Design review of a nanobody against Mycoplasma 1-phosphofructokinase

The target is 1-phosphofructokinase from Mycoplasma mycoides subsp. mycoides, in this sequence, which may be one domain of it: MHNKIHIVSLSPSIDYILKFDNFLKNKTNRPKSQYMYAAGKAIHISMLLNRLNIDNELLVFTNGSFETFFYNDLKKEQIKYKKFKSNGDIRINLKIIDNEQTESSSYAPEININELNKLKKIFK

The starting nanobody, numbered sequentially along the chain rather than by an antibody scheme, is: QVQLQESGGGLVQPGGSLRLSCAASGSNFSLTIMGWYRQPPGKQREWVATILPFGRIFYADSVKGRFAISRDNAKNTVYLQMNDLKPEDTAVYYCNAQQVSGLSWGQGTQVTVSS

In silico complex, binder last:
Amino acid sequence: MHNKIHIVSLSPSIDYILKFDNFLKNKTNRPKSQYMYAAGKAIHISMLLNRLNIDNELLVFTNGSFETFFYNDLKKEQIKYKKFKSNGDIRINLKIIDNEQTESSSYAPEININELNKLKKIFK
Amino acid sequence: QVQLQESGGGLVQPGGSLRLSCAASGSNFSLTIMGWYRQPPGKQREWVATILPFGRIFYADSVKGRFAISRDNAKNTVYLQMNDLKPEDTAVYYCNAQQVSGLSWGQGTQVTVSS
């Protein structure tokens, strides 16, 4: 029986990068450029396996309004996935960059036990 | 903590090409986000391109389709291939490394696009 490689992503994130000339606290700042991407070590592993032509599927726990961006970015990178629901929204890592880097991360969501049980059934 | 040295700048005619190199010394190059910025004469430094670990790439709109960033982890080097150069690409180009410990900047290399 052939088993594809499954990569479990319990804590995926979105990196949101904002680039400024000179970021000022206590002021309204408008970035010169910005971009976002789906992030997490599991995504990097899937990208490497794809380059090696090794069949794989990301088993990923997400929720919330930013899911649409996250999954569209995975599709753009040709990452195969199966979604499971987390208790709470996907984490956003905000990176404010001028000559220095300031980072702020939102809370990581909790694991949904019912969804984890669905994942276990894949391996039966 | 990463030390960066750019090279490959010079004088080139409009429409020409240059390839910039940035040699990095220090640990964990393969896990480091690398990038290129530029500072045109009399202007603030502006972002050009970023390459993530594992090869995801982002470009500023002004260089999309003309510039290509790449990395060679075996040589601890990041490159910027600049094609179809225009006078407005004239700037000092800086290599940048982003690690958990903070940002590192190179000393810069001058690119001049002039007839």
């Amino acid at each position: 029986m052939h088993n594809k490689i499954h990569i479990v992503s319990l804590s995926p994130s979105i990196d949101y990068i904002l680039k400024f000339d000179n970021f000022l606290k206590n002021k309204t700042n408008r970035p010169k450029s910005q971009y976002m991407y789906a992030a997490g070590k599991a995504i990097h592993i899937s990208m490497l396996l794809n380059r090696l032509n090794i069949d794989n599927e990301l088993l990923v726990f997400t929720n919330g309004s930013f899911e649409t961006f996250f999954y569209n970015d995975l599709k753009k990178e040709q990452i195969k996935y199966k979604k499971f629901k987390s208790n709470g929204d996907i984490r956003i890592n905000l990176k404010i960059i001028d000559n220095e880097q300031t980072e702020s991360s939102s809370y990581a969501p909790e694991i949904n036990i019912n969804e984890l049980n669905k994942l276990k059934k894949i391996f039966k | 903590q990463v030390q960066l040295q750019e090279s490959g700048g010079g004088l080139v005619q409009p429409g020409g090409s240059l390839r910039l190199s940035c040699a990095a010394s220090g640990s964990n190059f393969s896990l480091t986000i690398m990038g290129w910025y530029r500072q045109p004469p009399g202007k603030q430094r502006e972002w050009v391109a970023t390459i993530l670990p594992f090869g995801r790439i982002f470009y500023a709109d002004s260089v999309k389709g003309r510039f290509a960033i790449s990395r060679d982890n075996a040589k601890n080097t990041v490159y910027l291939q600049m094609n179809d150069l225009k006078p407005e690409d004239t700037a000092v180009y800086y290599c940048n490394a982003q690690q958990v410990s903070g940002l590192s900047w190179g000393q810069g290399t001058q690119v001049t696009v002039s007839s």

All structures and binding effects here are computed estimates that experiments would have to confirm.

The first mutant carries T50D in CDR2, where the binder's Thr50 hydrogen-bonds to target Tyr35. Following this substitution, the target is predicted to be bound far better than by the starting design. Asp50 keeps the hydrogen bond, packs against Tyr35 and forms a salt bridge with target Lys19. The gain probably comes from placing a short carboxylate where it can satisfy both the tyrosine and the lysine. This mutant becomes the incumbent, the design on which further substitutions are made.

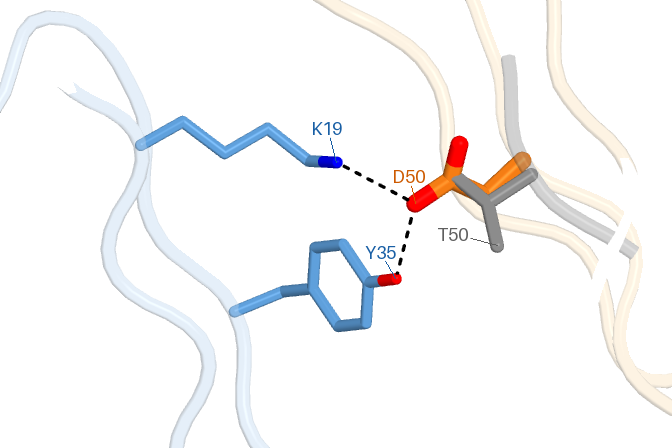
T50D beside target Lys19 and Tyr35, with the old side chain in gray, the new one in orange and target residues in blue. Only one of the repeated predictions is pictured each time, with dashes for its possible hydrogen bonds; a bond that most other predictions lack is treated as absent in the text.

L52R replaces a CDR2 leucine that rests against target Tyr37. The variant shows poorer predicted binding than the incumbent. Arg52 still packs there and hydrogen-bonds to target Tyr35 and Tyr37, but it brings its positive charge close to target Lys95. Repulsion may outweigh the new bonds, and Leu52 stays.

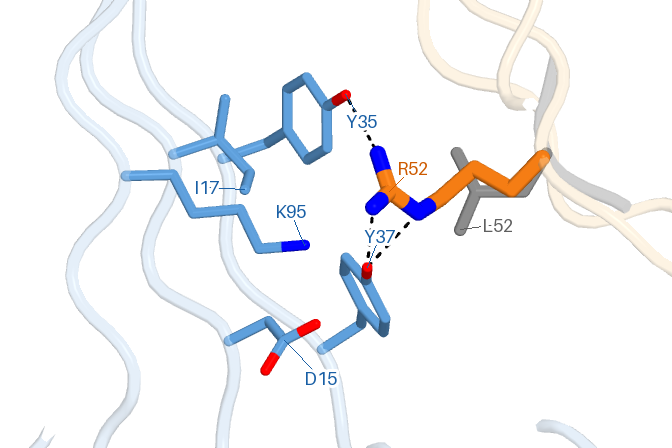
L52R with target Tyr35, Tyr37 and Lys95.

The next mutant combines L52M and R56Q in CDR2 with L103F in CDR3. In the incumbent, Leu52 touches target Tyr37, Arg56 packs against target Met47 and Glu77 and forms a salt bridge with Asp73, and Leu103 lies on target Glu100 and Gln101. As long as these substitutions are included, the binder is expected to underperform the incumbent. Met52 adds contact with target Tyr35 and Phe103 with Ile97 and Asn99, while Gln56 retains only Met47. The lost salt bridge is a plausible cause, although the three effects cannot be separated.

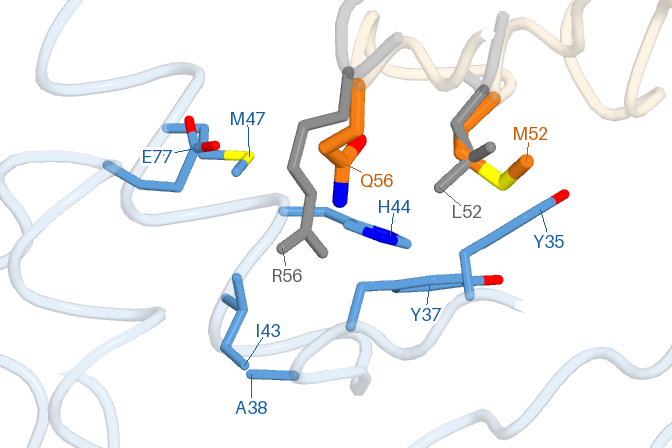
R56Q and L52M with target Tyr35, Tyr37, Met47 and Glu77.

D50T, R56K and L103E together alter the binder's links to target Lys19 and Tyr35, its salt bridge to Asp73, and its packing on Glu100 and Gln101. With them, the modelled association seems to deteriorate sharply. No reliable binding arrangement emerges, so there are no new contacts to read. Undoing the Asp50 gain probably contributes, but the other changes may share the cost.

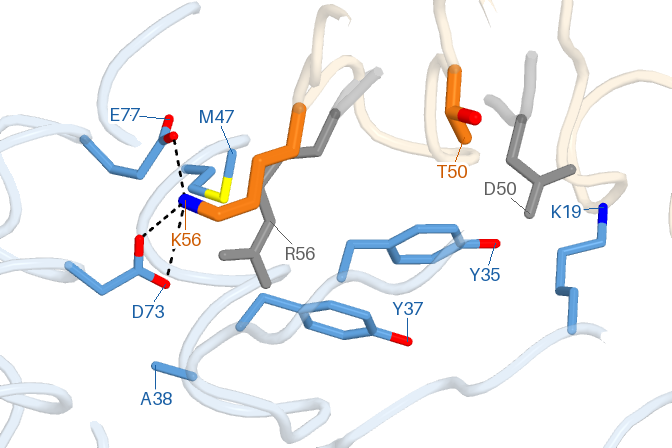
R56K and D50T with target Lys19, Tyr35, Asp73 and Glu77.

Here D50N, L52D and V100L are examined, replacing the partner of target Lys19 and Tyr35, the leucine on target Tyr37, and a CDR3 valine that grazes target Gln101. Predicted binding is greatly diminished. Asn50 hydrogen-bonds to Tyr35 but, being neutral, cannot form the salt bridge. Neither Asp52 nor Leu100 finds a steady partner, and the binder's Leu103 comes off Gln101. The loss of both charge pairing and nonpolar packing likely accounts for the decline.

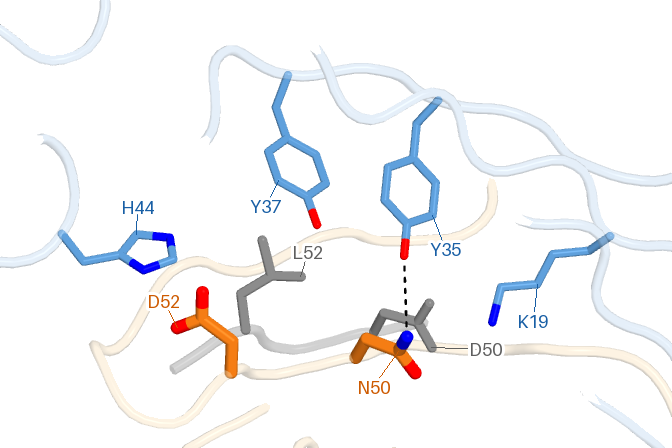
D50N and L52D with target Lys19, Tyr35 and Tyr37.

Another mutant joins D50E, F58L and L103D. Asp50 engages target Lys19 and Tyr35, Phe58 in CDR2 packs against target Tyr35 and Tyr37, and Leu103 covers target Glu100 and Gln101. Following these substitutions, the target is predicted to be bound far worse than by the incumbent, and the complex cannot be modelled with confidence. Keeping a negative charge at position 50 is not enough in this combination. Glutamate may be too long, but the smaller residue at 58 or the acid near target Glu100 could equally be responsible.

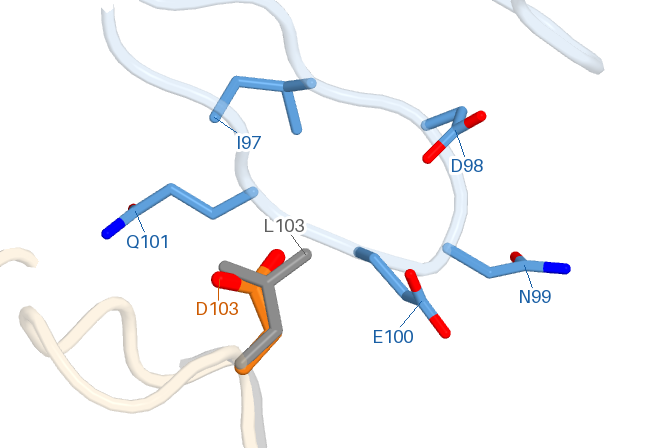
L103D, with the variant laid onto the earlier design's pose, beside target Ile97, Asp98, Glu100 and Gln101.

L103E alone puts an acid in place of the leucine on target Glu100 and Gln101. This variant shows poorer computed binding. Glu103 only brushes target Ile97, Asp98 and Asn99. The binder also loses the packing of its framework Gln44 on target Asp21 and a backbone hydrogen bond between its Gln99 and target Gln101. The target loop carrying Asp98 and Glu100 is already acidic, so it probably accommodates a nonpolar neighbor more readily than another carboxylate.

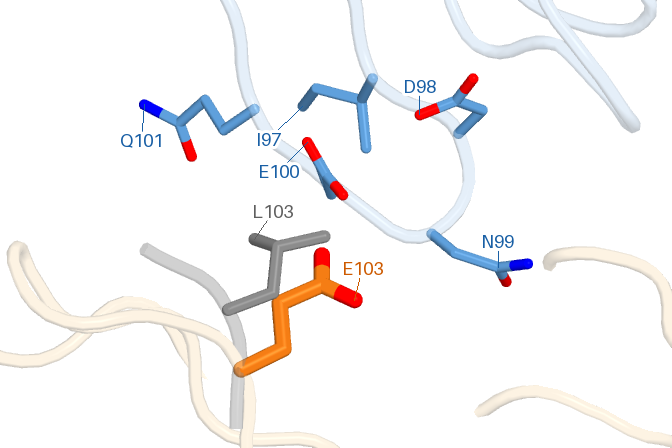
L103E beside the target stretch from Ile97 to Gln101.

D50S, R56Y and V100I replace the binder's salt-bridge partners for target Lys19 and Asp73, along with the valine at the edge of target Gln101. As long as this set is included, the binder is predicted to fall far short of the incumbent. Its position on the target becomes uncertain. Neither serine nor tyrosine supplies the charge it replaces, which suggests a cause without isolating one.

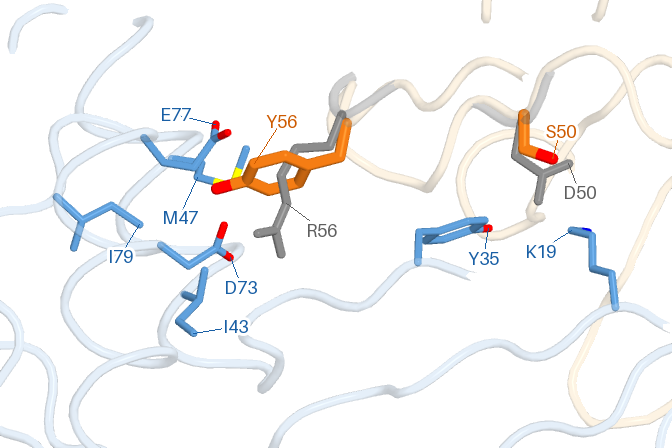
R56Y and D50S, with the variant laid onto the earlier design's pose, near target Lys19, Tyr35, Met47 and Asp73.

D50V changes only the aspartate that bridges target Lys19 and Tyr35. With valine there, the predicted association seems to deteriorate severely. Val50 still packs against Tyr35 but makes neither the hydrogen bond nor the salt bridge. Filling the space is apparently a poor substitute for those polar interactions.

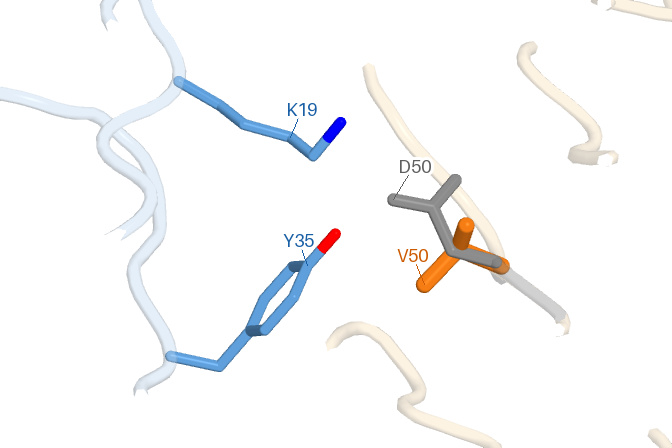
D50V with target Lys19 and Tyr35.

Here F54D and G55F in CDR2 are examined with V100Y in CDR3. Phe54 packs against target His44 and hydrogen-bonds through its backbone to target Arg51, while Gly55 only skims Arg51 and Val100 only skims target Gln101. Predicted binding is enhanced, and this mutant becomes the incumbent. Asp54 lies against His44 and Met47, Phe55 packs on Leu48 and Arg51, and Tyr100 remains marginal. Broader coverage of this helical target surface may explain the gain, perhaps helped by an acid near Arg51, but no single substitution can take the credit.

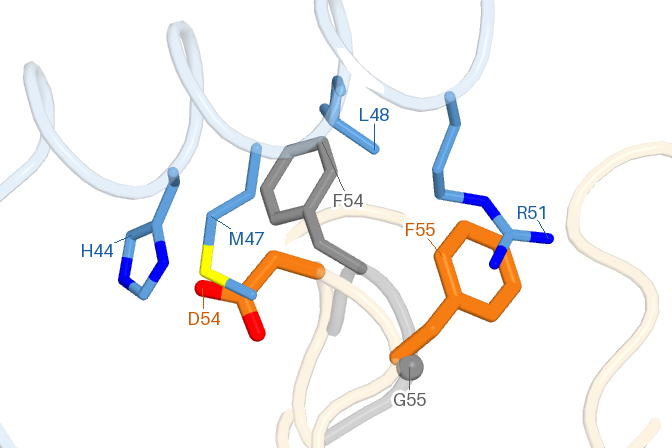
F54D and G55F with target His44, Met47, Leu48 and Arg51.

The next mutant carries I33V, D54N and F58V. Ile33 in CDR1 lightly touches target Tyr37 and Lys95, Asp54 packs on target His44 and Met47, and Phe58 spans target Tyr35 and Tyr37. Following these substitutions, the target is expected to be bound worse than by the incumbent. Asn54 keeps the same partners, but Val33 leaves Lys95 and Val58 reaches only Tyr35. The binder's Arg56 gains a salt bridge to target Glu77 while losing Met47 and a hydrogen bond to the Ala38 backbone, and its Gln98 moves from target Gln101 to Ile97. Thinner packing on target Tyr37 is one possible cause among these shifts.

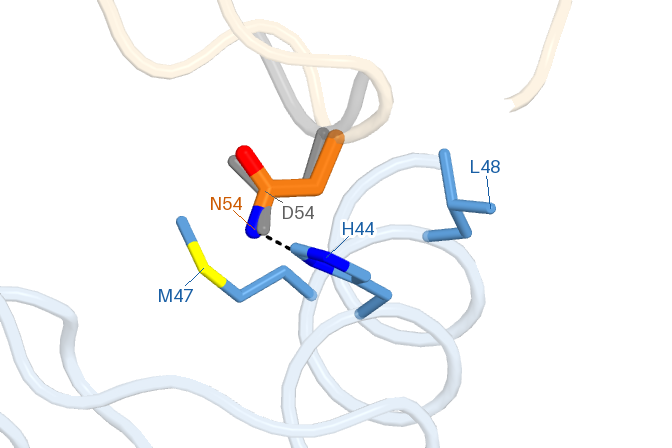
D54N with target His44, Met47 and Leu48.

F55G, R56E and L103Q come together. Phe55 covers target Leu48 and Arg51, and Leu103 now touches target Ile97 as well as Glu100 and Gln101. Arg56 packs on target Tyr37, Met47 and Glu77, hydrogen-bonds to the Ala38 backbone and pairs with Asp73. The variant shows much poorer predicted binding, with no dependable model of the complex. Glu56 would face acidic Asp73 and Glu77, a likely penalty, though nonpolar side chains are also removed at both other sites.

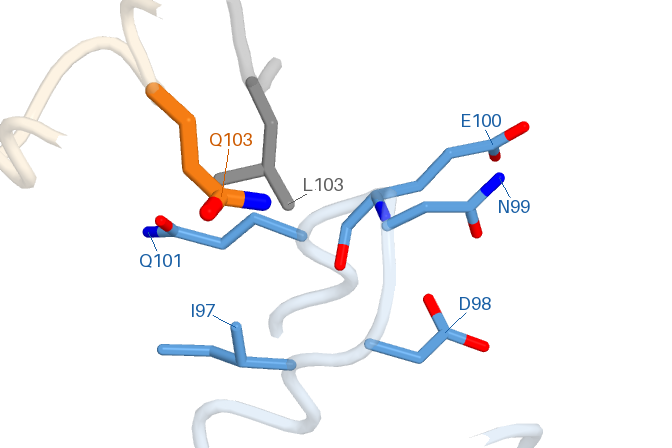
L103Q with target Ile97, Glu100 and Gln101.

R56H alone replaces the arginine that reaches target Tyr37, Ala38, Met47, Asp73 and Glu77. As long as it is included, the binder is expected to underperform the incumbent by a wide margin. His56 keeps the packing on Met47 and Glu77 but loses the rest, and the binder's framework Trp105 loses its hydrogen bond to the backbone of target Asn99. Histidine is shorter and mostly neutral, so it probably lacks both the reach and the charge this site favors.

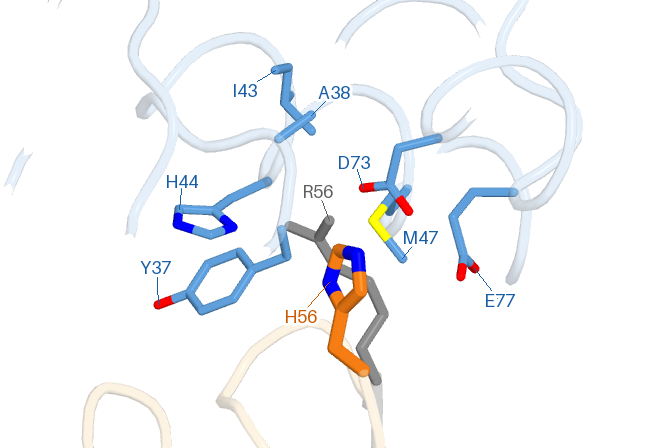
R56H with target Tyr37, Ala38, Met47, Asp73 and Glu77.

D50Y puts an aromatic ring in place of the aspartate serving target Lys19 and Tyr35. With this substitution, the computed association seems to deteriorate drastically, and no trustworthy placement of the binder results. Tyrosine cannot supply the salt bridge, and its bulk may also crowd the site.

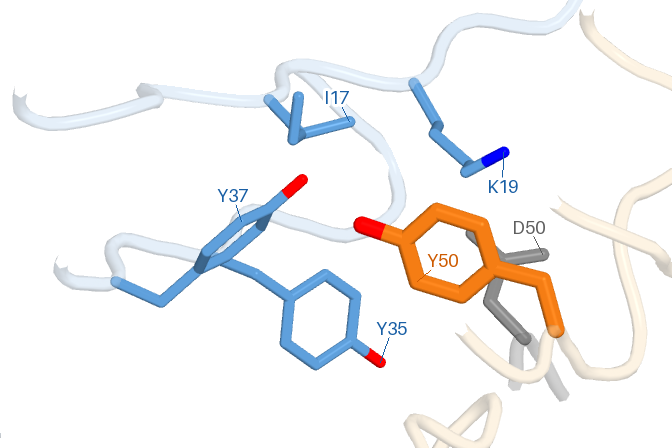
D50Y with target Ile17, Lys19, Tyr35 and Tyr37.

Here F55M is examined, at the phenylalanine lying on target Leu48 and Arg51. Predicted binding is essentially unaffected, and the incumbent keeps Phe55. Met55 makes only slight contact with Arg51, while the binder's Asp54 gains a backbone hydrogen bond to that residue. The bond may offset the lost packing, or the ring may contribute little. Either way, an aromatic residue appears optional here.

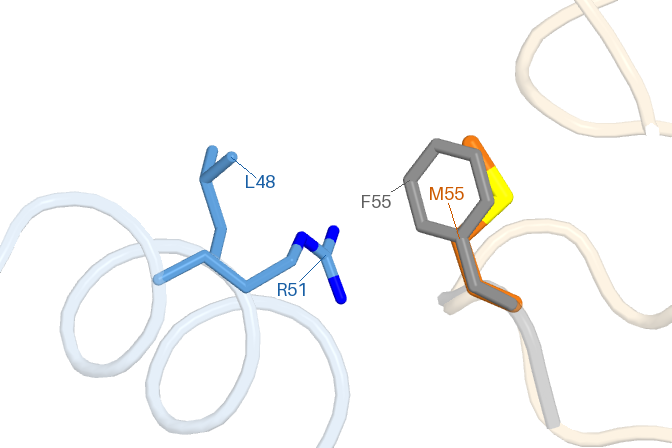
F55M with target Leu48 and Arg51.

F58L alone exchanges the ring that spans target Tyr35 and Tyr37 for a smaller aliphatic side chain. Following this substitution, the target is predicted to be bound worse than by the incumbent. Leu58 retains Tyr35 but loses Tyr37, as valine did. The broad face of phenylalanine seems better suited to covering both tyrosines.

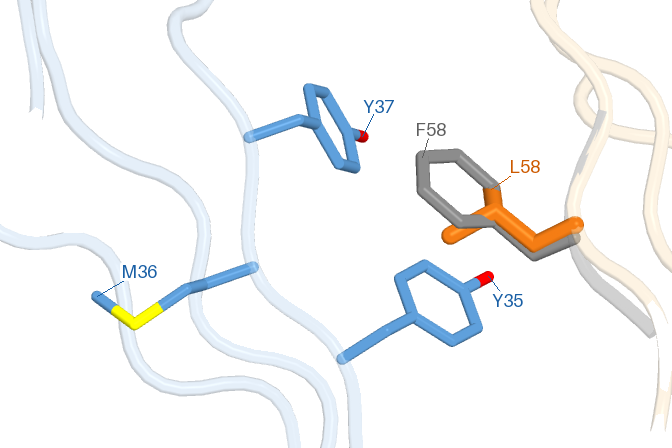
F58L with target Tyr35, Met36 and Tyr37.

R56K changes the basic side chain that pairs with target Asp73 and hydrogen-bonds to the Ala38 backbone. The variant shows poorer predicted binding, though the drop is smaller than with histidine. Lys56 preserves the salt bridge and the packing on target Tyr37, Met47 and Glu77, but loses the bond to Ala38. Positive charge appears to do part of the work, while arginine's branched guanidinium group can serve the acid and the backbone at once.

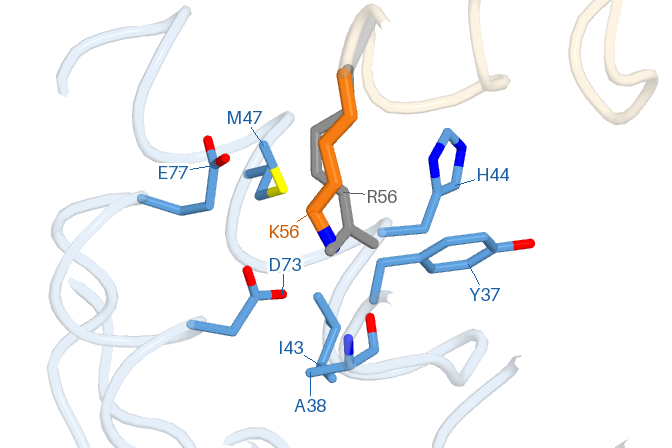
R56K with target Tyr37, Ala38, Met47, Asp73 and Glu77.

R56Y alone places a tyrosine at the same site, where arginine links target Asp73 and Ala38. As long as it is included, the binder is predicted to trail far behind the incumbent. Tyr56 packs on target Tyr37, Met47 and Glu77 and hydrogen-bonds to Asp73, but the salt bridge and the backbone bond are gone. Set beside lysine, which has the same packing partners, this suggests that a neutral hydrogen bond cannot replace the charge.

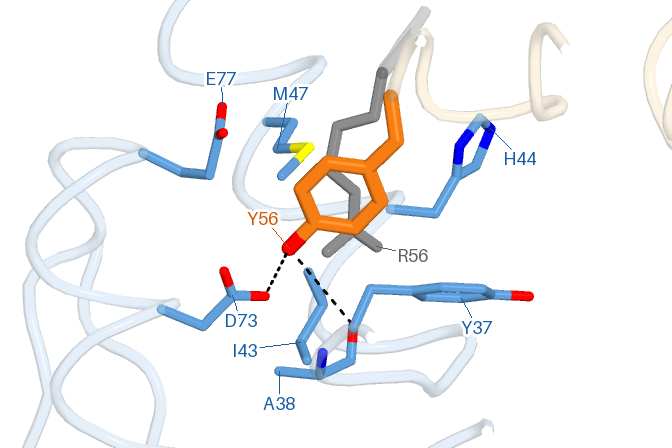
R56Y with target Tyr37, Ala38, Met47, Asp73 and Glu77.

The best design overall carries T50D, F54D, G55F and V100Y. It is predicted to bind far better than the starting nanobody, and its interface is modelled with confidence.

Its sequence is: QVQLQESGGGLVQPGGSLRLSCAASGSNFSLTIMGWYRQPPGKQREWVADILPDFRIFYADSVKGRFAISRDNAKNTVYLQMNDLKPEDTAVYYCNAQQYSGLSWGQGTQVTVSS

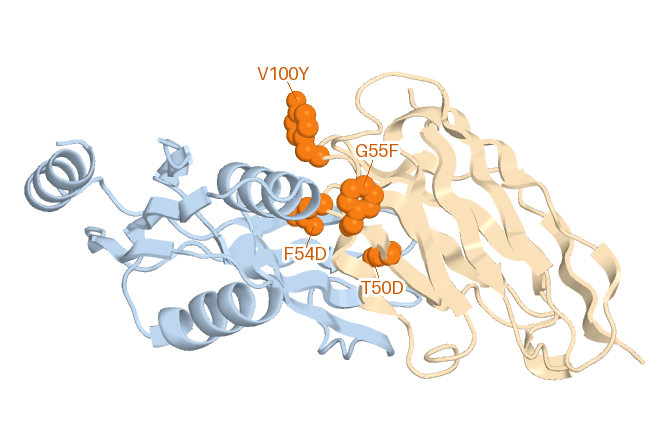
The whole final complex, with the target in pale blue, the binder in pale orange and the side chains that differ from the start as orange spheres.

Against this target, the predictions most strongly favor a pair of charged residues in CDR2: aspartate at binder position 50 for target Lys19 and Tyr35, and arginine at 56 for target Asp73 and the Ala38 backbone. They also favor nonpolar packing from Phe58 across target Tyr35 and Tyr37, from Leu52 on target Tyr37, and from Leu103 on target Ile97, Glu100 and Gln101. Asp54 and Phe55 cover the target's His44, Met47, Leu48 and Arg51, but they and Tyr100 are supported only as a group, and methionine does about as well at 55.

The framework supplies contacts that no substitution tests. The binder's Tyr37 hydrogen-bonds to target Lys19, its Gln44 packs on target Asp21, its Trp47 packs on target Lys19, Ser33 and Tyr35, and its Arg45 and Trp105 hydrogen-bond to target Asn99. In CDR3, the binder's Gln98 and Gln99 engage target Gln101.

The predictions weigh against neutral or bulky residues at binder position 50, loss of the positive charge at 56, a smaller side chain at 58, a positive charge at 52 near target Lys95, and an acid at 103 beside the target's acidic loop.